# Shaping a minibinder against the thioesterase FadM

The target is FadM, a long-chain acyl-CoA thioesterase from Candidatus Cloacimonadota. Its site centers on a strand running from Phe55 to Tyr63, flanked by a helix carrying Leu26 and Glu30 and by loops around Asn22 and Gly114.

Target sequence: MIFEFRKRIYGYECDVYGHLNNANYLQILECARSEAMLEMDMSITRMRERNLQIFIRSFSLDYRKAIDLEEVIIVRSWYDKLTRVKGHWIQEILNSRQELCFRAEMIVVFASEGRSQRLPQDVYELFLSYKEPASDADPER

Starting binder, 65 residues: GITLTFPDVDESDYEEILEAIKAALEEFYENGESVTISIILDSDDPEALAAFREFILEIMASAFQ

The two are predicted to dock like this:
């Protein structure tokens, strides 16, 4: 499943030049992932009740076009790799003209307070049911 | 396009990473140069991973102002 999160960009999120601030890209992406988890009925709160945490181990951030004040964006979010110990998130930000402005790839790992954690079977099966097939069938991946 | 890769970061790399990212993002905003930034923590320790998020947010906030 490809999750979509629609948002207008407001002044408090922008730099003095009227562009979306560098750090706020990451915060908006986090909002989009949180909304996706809510939609899967496995919110961050429900993960915490299960003593499960998700941490980011790597970022790949691709800045292609600046995003302007008051632009309405769509964040497209999906994961194309999932094991019981890690996942690979892909997030893209499109502007109102459907132009790709930003792309992120993240490796996430699962943990429980102080230790790496394998996902419980039910959580793993739930997340697996929303996984996209690998979009780039690169034989060297 | 400009590509920056930081394959195994720790807190001692902060100033080096900040300066490189700041320079690259100036090219993006001023000249429309596309920029790819890859930052990797070689650890599965949850304490290190939690600190990594704050480290990245601080760098990205500081790189422009």
């Amino acid at each position: 499943m490809i999750f979509e999160f629609r948002k207008r960009i407001y002044g408090y999120e922008c730099d003095v030049y009227g562009h979306l601030n560098n750090a706020n890209y990451l915060q908006i992406l986090e909002c989009a992932r949180s909304e996706a988890m809510l939609e899967m009925d496995m919110s961050i709160t429900r993960m915490r009740e299960r003593n499960l945490q998700i941490f980011i181990r790597s970022f790949s951030l691709d800045y292609r076009k600046a995003i302007d004040l008051e632009e309405v964006i769509i964040v497209r979010s999906w994961y194309d790799k999932l094991t019981r110990v890690k996942g690979h998130w892909i997030q893209e930000i499109l502007n109102s003209r459907q132009e790709l402005c930003f792309r992120a790839e993240m490796i996430v790992v699962f943990a429980s307070e102080g230790r790496s954690q394998r996902l419980p079977q039910d959580v793993y099966e739930l997340f697996l049911s929303y996984k996209e097939p690998a979009s780039d069938a690169d034989p060297e991946r | 396009g400009i590509t920056l890769t930081f394959p195994d970061v720790d807190e001692s790399d902060y100033e080096e990473i900040l300066e490189a990212i700041k320079a690259a993002l100036e090219e993006f905003y001023e000249n429309g140069e596309s920029v790819t930034i890859s930052i990797i923590l070689d650890s599965d320790d949850p304490e290190a991973l939690a600190a990594f998020r704050e480290f990245i947010l601080e760098i990205m906030a500081s790189a422009f102002q």

The binder's second strand pairs with the target strand, backbone to backbone, while its two helices add side-chain contacts. All structures and binding outcomes here are computed predictions, with nothing measured at the bench. Each design edits the reference, meaning the best binder so far.

## The second helix and its neighbors

The first design combines P46L and L57Y. Binder Pro46 rests against target Phe55, Gly114 and Arg115, and binder Leu57 against target Leu26. The variant is predicted to bind better and becomes the reference. Leu46 also reaches target Ala111, while Tyr57 keeps its packing and hydrogen-bonds to target Glu30 and the Leu26 backbone. Either gain could be responsible.

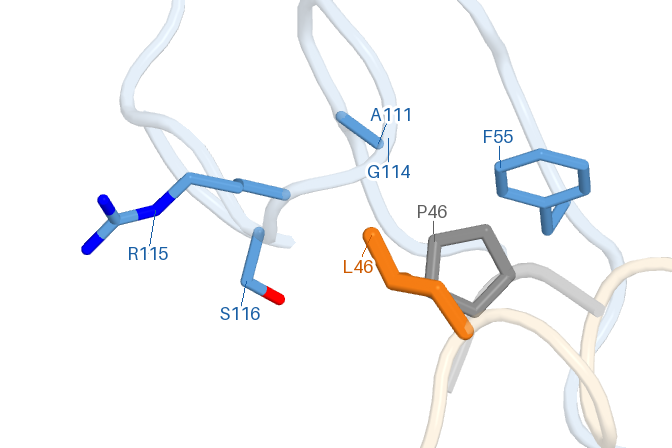
P46L, old side chain gray and new orange, with target Phe55, Ala111, Gly114 and Arg115 in blue. Only one of the repeated predictions is pictured each time, with dashes for its possible hydrogen bonds; the text goes by what most predictions agree on, which may be fewer bonds.

Next come L41R and M60I. Binder Leu41 pairs with target Arg57, and binder Met60 touches target Ala23, Leu26 and Tyr63. The modelled complex appears less stable than the reference. Arg41 preserves the pairing, but Ile60 trades target Ala23 and Tyr63 for packing against Asn22 and Leu61; its branched shape may fit less well.

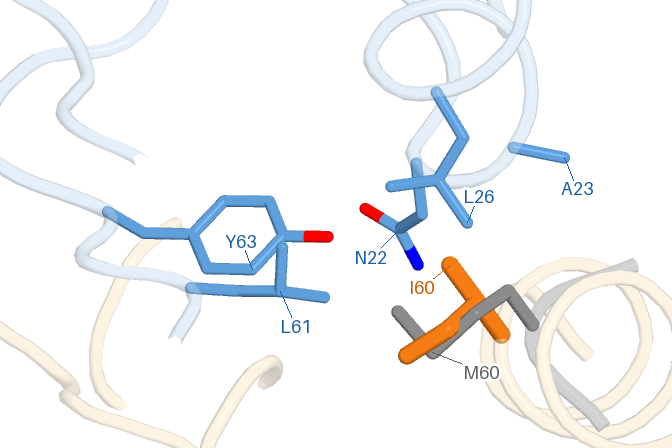
M60I among target Asn22, Ala23, Leu26, Leu61 and Tyr63.

F28M and I40T alter first-helix Phe28, which lies across target Tyr63 through Ala66, and strand residue Ile40, which touches target Ser58. In silico, they should lower affinity sharply. Thr40 hydrogen-bonds to that serine, but Met28 retains only target Tyr63. Losing the ring's broad surface is the likelier cost.

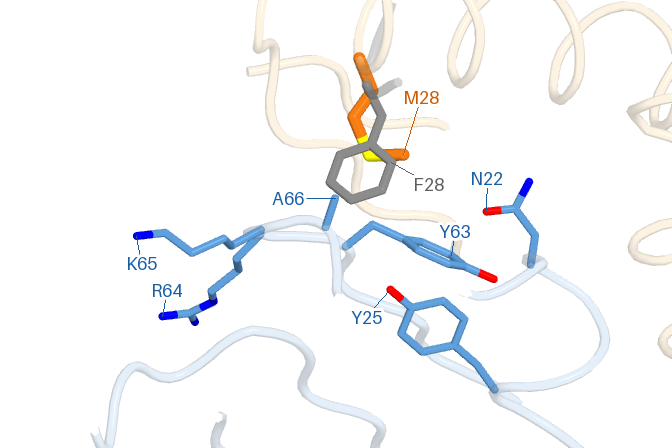
F28M beside target Tyr63 through Ala66.

S38T and F64S change binder Ser38, hydrogen-bonded to target Ser60, and Phe64, at the second helix's end against target Asp15 and Asn21. The predicted grip improves, and both edits carry forward. Thr38 keeps its bond and adds packing, while Ser64 hydrogen-bonds to target Asn21 and Asn22. That polar loop plausibly prefers a hydroxyl to a ring.

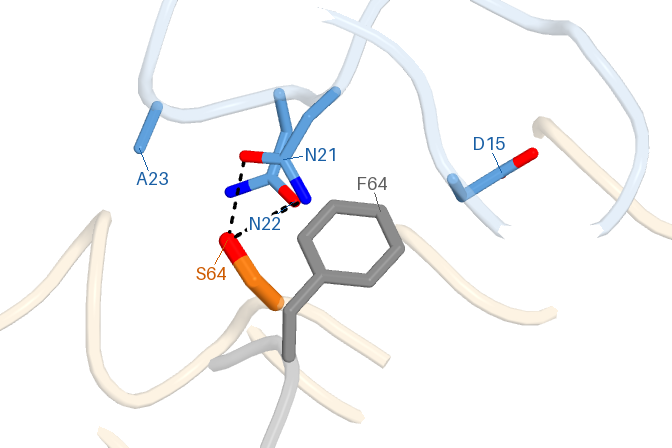
F64S beside target Asp15, Asn21 and Asn22.

## Around the target's Tyr63

F28W alone enlarges the binder ring covering target Tyr63 through Ala66. This variant is predicted to bind worse than the reference. Trp28 keeps that packing and bonds to the target's Arg64 backbone, but binder Tyr29 and Met60 lose hydrogen bonds to the target's Asn22 loop. The bulk probably disturbs its neighbors.

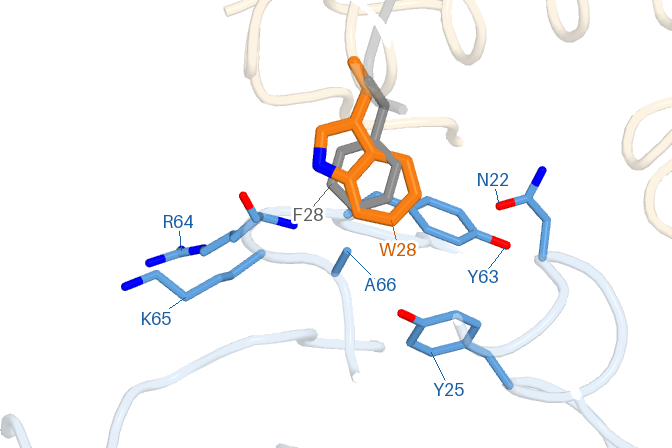
F28W with target Asn22 and Tyr63 through Ala66.

I37V and S64G trim binder Ile37, paired with target Leu61, and binder Ser64, bonded to target Asn21 and Asn22. The computed complex looks less stable. Val37 still pairs, but Gly64 hardly reaches either asparagine. The missing hydroxyl, or glycine's tendency to fray helices, could explain it.

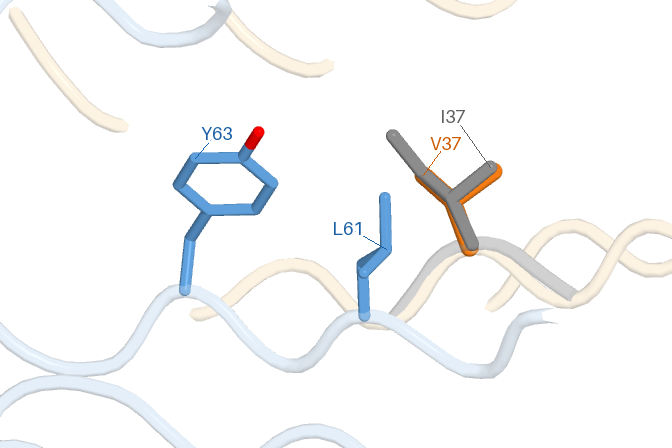
I37V beside target Leu61 and Tyr63.

## The face from Phe55 to Phe59

F52L and I56E both sit in the second helix, where Phe52 contacts target Ile56 and Arg57, and the binder's own Ile56 contacts target Phe59. Affinity is expected to fall steeply. Leu52 shifts to target Arg57 and Phe59, and Glu56 lies against target Leu26 and Phe59. A carboxylate is probably costly in such greasy surroundings.

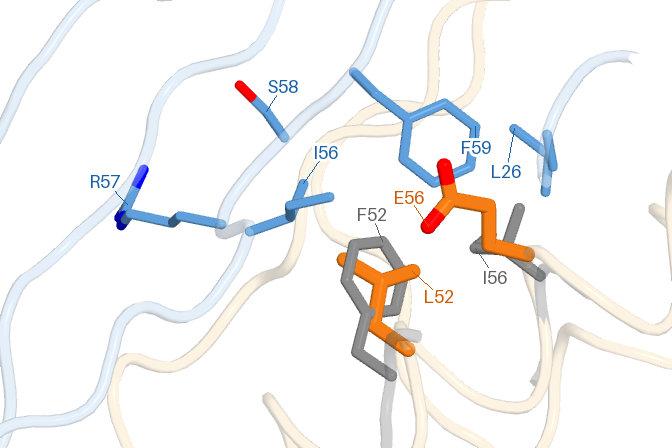
F52L and I56E with target Leu26 and Ile56 through Phe59.

L49F and F52Y replace binder Leu49, against target Phe55 and Arg57, and binder Phe52, against target Ile56 and Arg57. The modelled grip loosens greatly. Phe49 adds target Ile56, while Tyr52 has no lasting contact, suggesting that the rings compete for room.

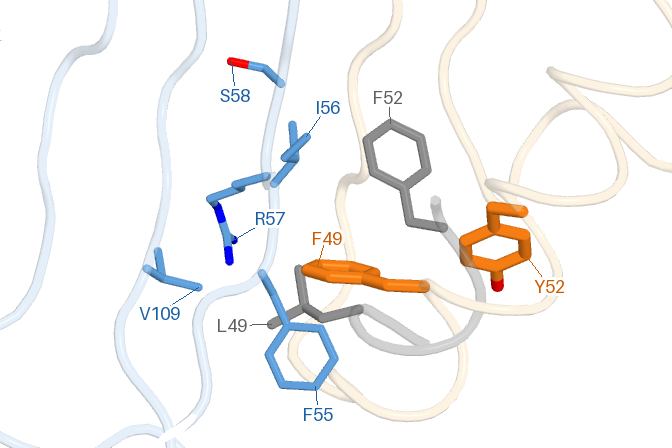
L49F and F52Y with target Phe55, Ile56 and Arg57.

L46N and L49Y replace the two binder leucines touching target Phe55. Predicted binding is far worse. Asn46 bonds to the backbone of target Gly114 and Arg115 but abandons Phe55 and Ala111, and Tyr49 adds target Val109. Binder Asp44 also loses its salt bridge to target Arg57. The gains apparently cannot repay these losses.

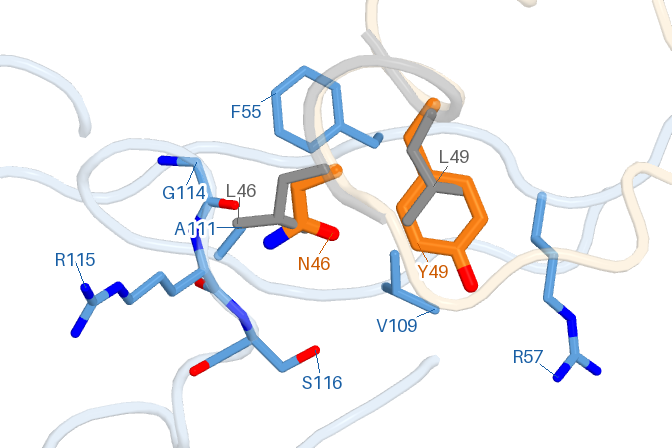
L46N and L49Y with target Phe55, Val109, Gly114 and Arg115.

S43M and I56L change binder loop residue Ser43, whose backbone bonds to target Arg57, and binder Ile56, against target Phe59. The predicted complex appears much less stable. Leu56 retains its partner, whereas Met43 disengages. An altered loop may be responsible, though the contacts hardly explain so large a drop.

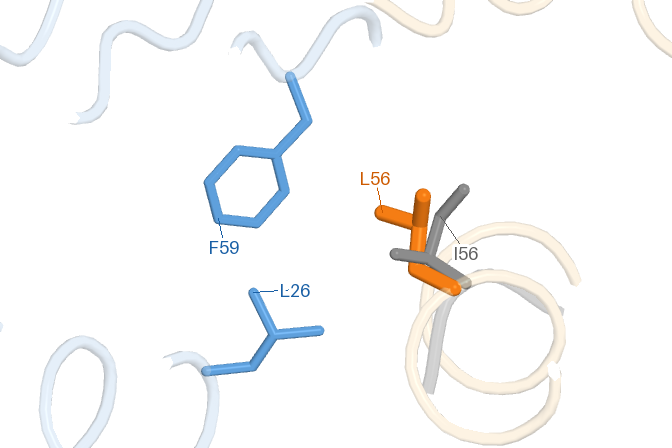
I56L beside target Leu26 and Phe59.

## The paired strand and flanking helices

F28W returns, now with R53Q. Binder Phe28 covers target Tyr63 through Ala66, and binder Arg53 forms a salt bridge with target Glu30. Computed affinity drops sharply. Trp28 again bonds to the target's Arg64 backbone, while Gln53 only grazes the glutamate. Losing the charge pair probably compounds the tryptophan's cost.

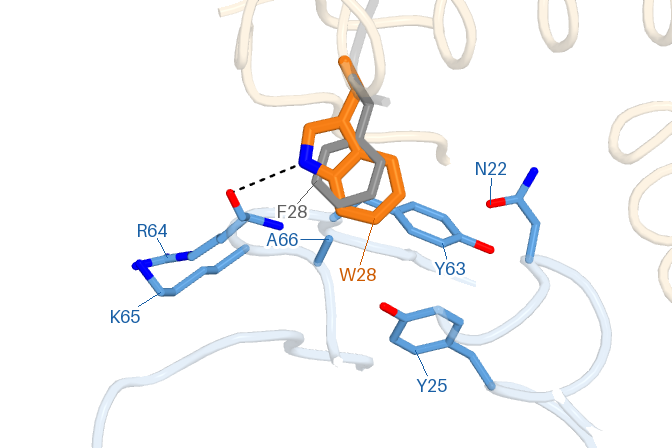
F28W against target Tyr63, Arg64, Lys65 and Ala66.

T36Y and F52D replace binder Thr36, hydrogen-bonded to target Asp62, and binder Phe52, against target Ile56 and Arg57. The predicted hold weakens greatly. Tyr36 lies over target Ser60 and Asp62, bonding to the serine, but Asp52 finds no stable partner. Swapping a nonpolar ring for a charge is the likelier problem.

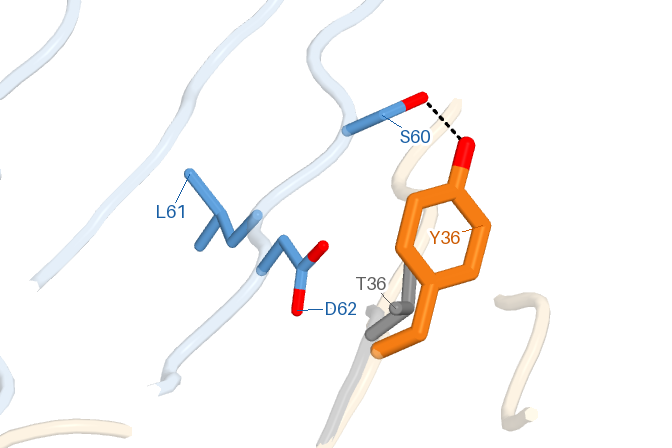
T36Y beside target Ser60 and Asp62.

I37Y and L49W enlarge binder Ile37, paired with target Leu61, and binder Leu49, against target Phe55 and Arg57. The variant is expected to bind far worse. Tyr37 bonds to target Tyr63, and Trp49 exchanges target Arg57 for Val109 and Ser116. Binder Tyr29, Leu46 and Met60 each lose packing, so the big rings may unseat the helices.

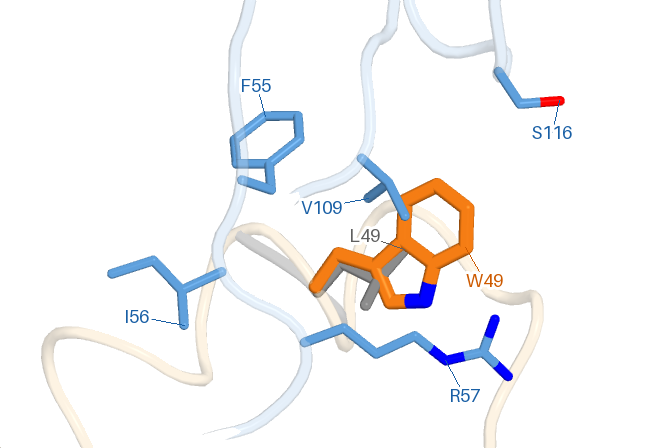
L49W with target Phe55, Arg57, Val109 and Ser116.

Y29E changes a first-helix tyrosine that touches target His19 and Asn22 and bonds to the target backbone at Leu20 and Asn22. The modelled complex appears more stable, making this the reference. Glu29 hydrogen-bonds to target His19 and Asn22, and binder Phe28 now reaches that asparagine too. These gains seem to outweigh repulsion from nearby target Asp15.

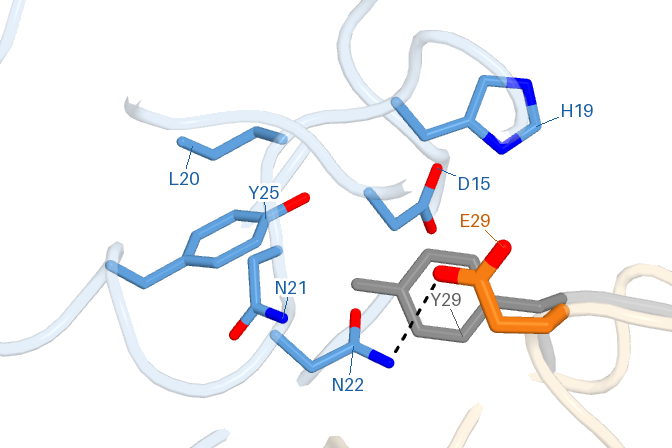
Y29E with target Asp15, His19 and Asn22.

V35L and F52Y alter binder Val35, paired with target Tyr63, and binder Phe52, against target Ile56 and Arg57. In silico, they should lower affinity. Leu35 adds packing against its partner and Tyr52 keeps both contacts, but binder Ile56 loses target Phe59. The added hydroxyl may disturb neighboring packing.

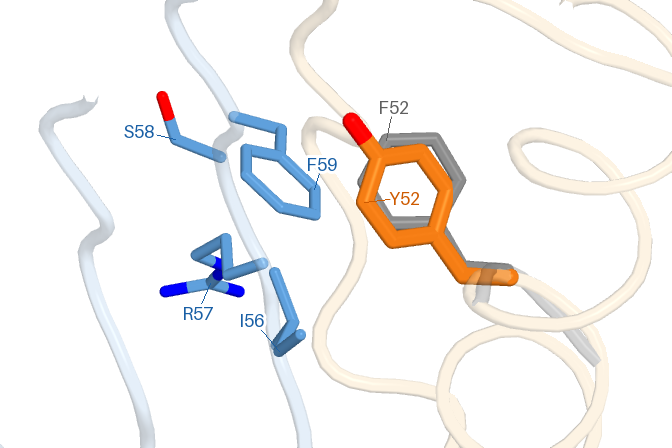
F52Y beside target Ile56 through Phe59.

I39L and I40T change binder Ile39, paired with target Phe59, and binder Ile40, now only brushing target Arg57 and Ser58. The predicted grip tightens, and both are kept. Leu39 maintains the pairing, while Thr40 packs against and hydrogen-bonds to target Ser58. That polar match plausibly helps, and suggests F28M drove the earlier loss involving I40T.

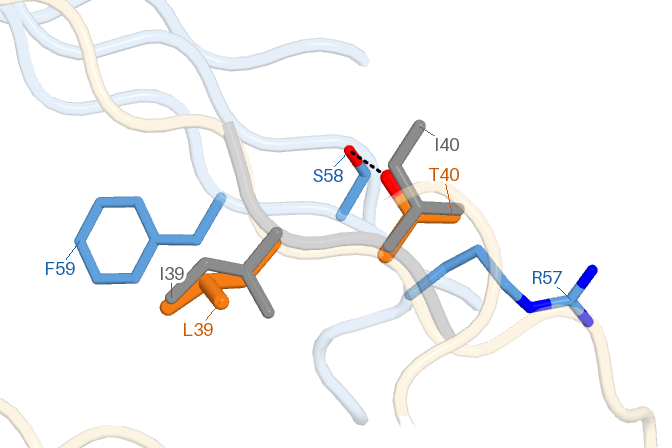
I39L and I40T opposite target Arg57, Ser58 and Phe59.

## Along the second helix

M60K replaces the binder methionine nestled among target Leu26, Leu61 and Tyr63. Next to the reference, predicted binding is far worse. Lys60 leaves all three and merely skims target Ala23, presumably because the hydrophobic pocket cannot accommodate its charge.

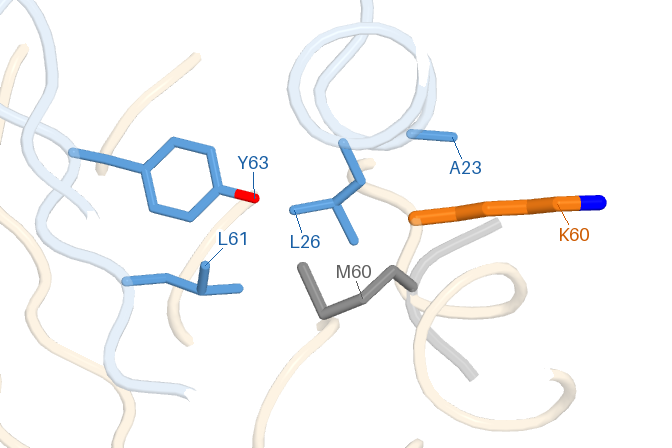
M60K with target Ala23, Leu26, Leu61 and Tyr63.

L46N and S64R alter binder Leu46, against target Phe55, Ala111, Gly114 and Arg115, and binder Ser64, against target Asn21 through Ala23. The computed complex appears less stable. Asn46 gains bonds to the target backbone but loses Ala111, and the new arginine retains only target Asn21. Poorer fit at either end of the helix could be the cause.

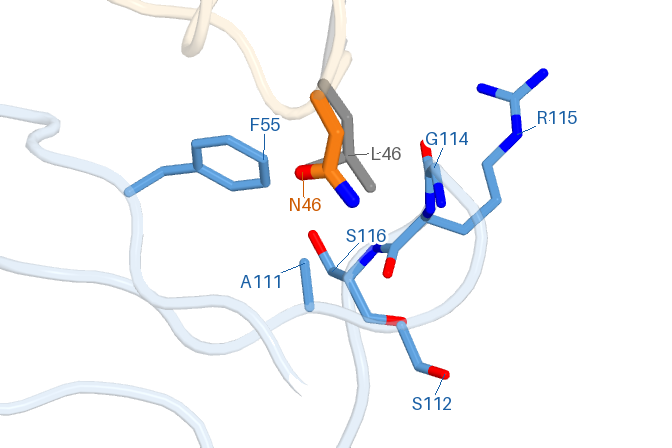
L46N with target Phe55, Ala111, Gly114 and Arg115.

## What FadM wants from a binder

The best design carries Y29E, S38T, I39L, I40T, P46L, L57Y and F64S. It is predicted to bind far better than the start, with a confidently modelled interface. Of these edits, only Y29E is tested alone.

Final binder: GITLTFPDVDESDYEEILEAIKAALEEFEENGESVTITLTLDSDDLEALAAFREFIYEIMASASQ

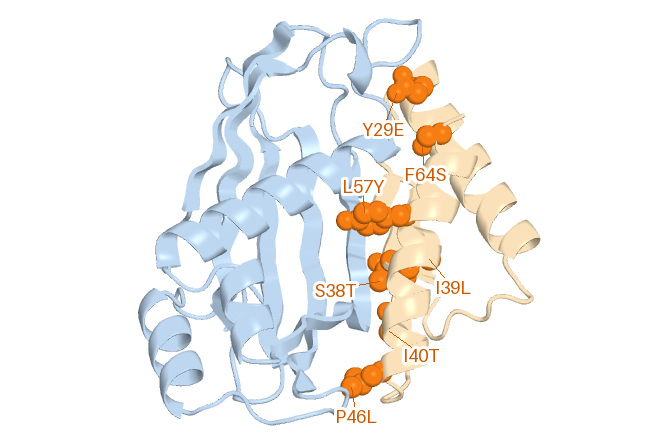
The final complex, target pale blue and binder pale orange, with side chains changed from the start as orange spheres.

The predictions favor a binder strand paired through positions 35, 37, 39 and 41, with threonines at 36, 38 and 40 hydrogen-bonding to target Asp62, Ser60 and Ser58. Beside it they favor closely fitted nonpolar side chains: binder Leu46 and Leu49 on target Phe55, Phe52 and Ile56 along the target strand, Met60 in the pocket by target Leu61, and Phe28 over target Tyr63.

At the rim they favor polar partners: binder Arg53 and Tyr57 for target Glu30, and binder Glu29 and Ser64 for the target's Asn22 loop.

The clearest things to avoid are lysine at binder position 60 and tryptophan at 28. Less directly, paired edits argue against acids at 52 or 56, tyrosine at 52, aromatics at 49, asparagine at 46, and removing the charge at 53. In these predictions, an extra hydrogen bond seldom makes up for lost hydrophobic packing.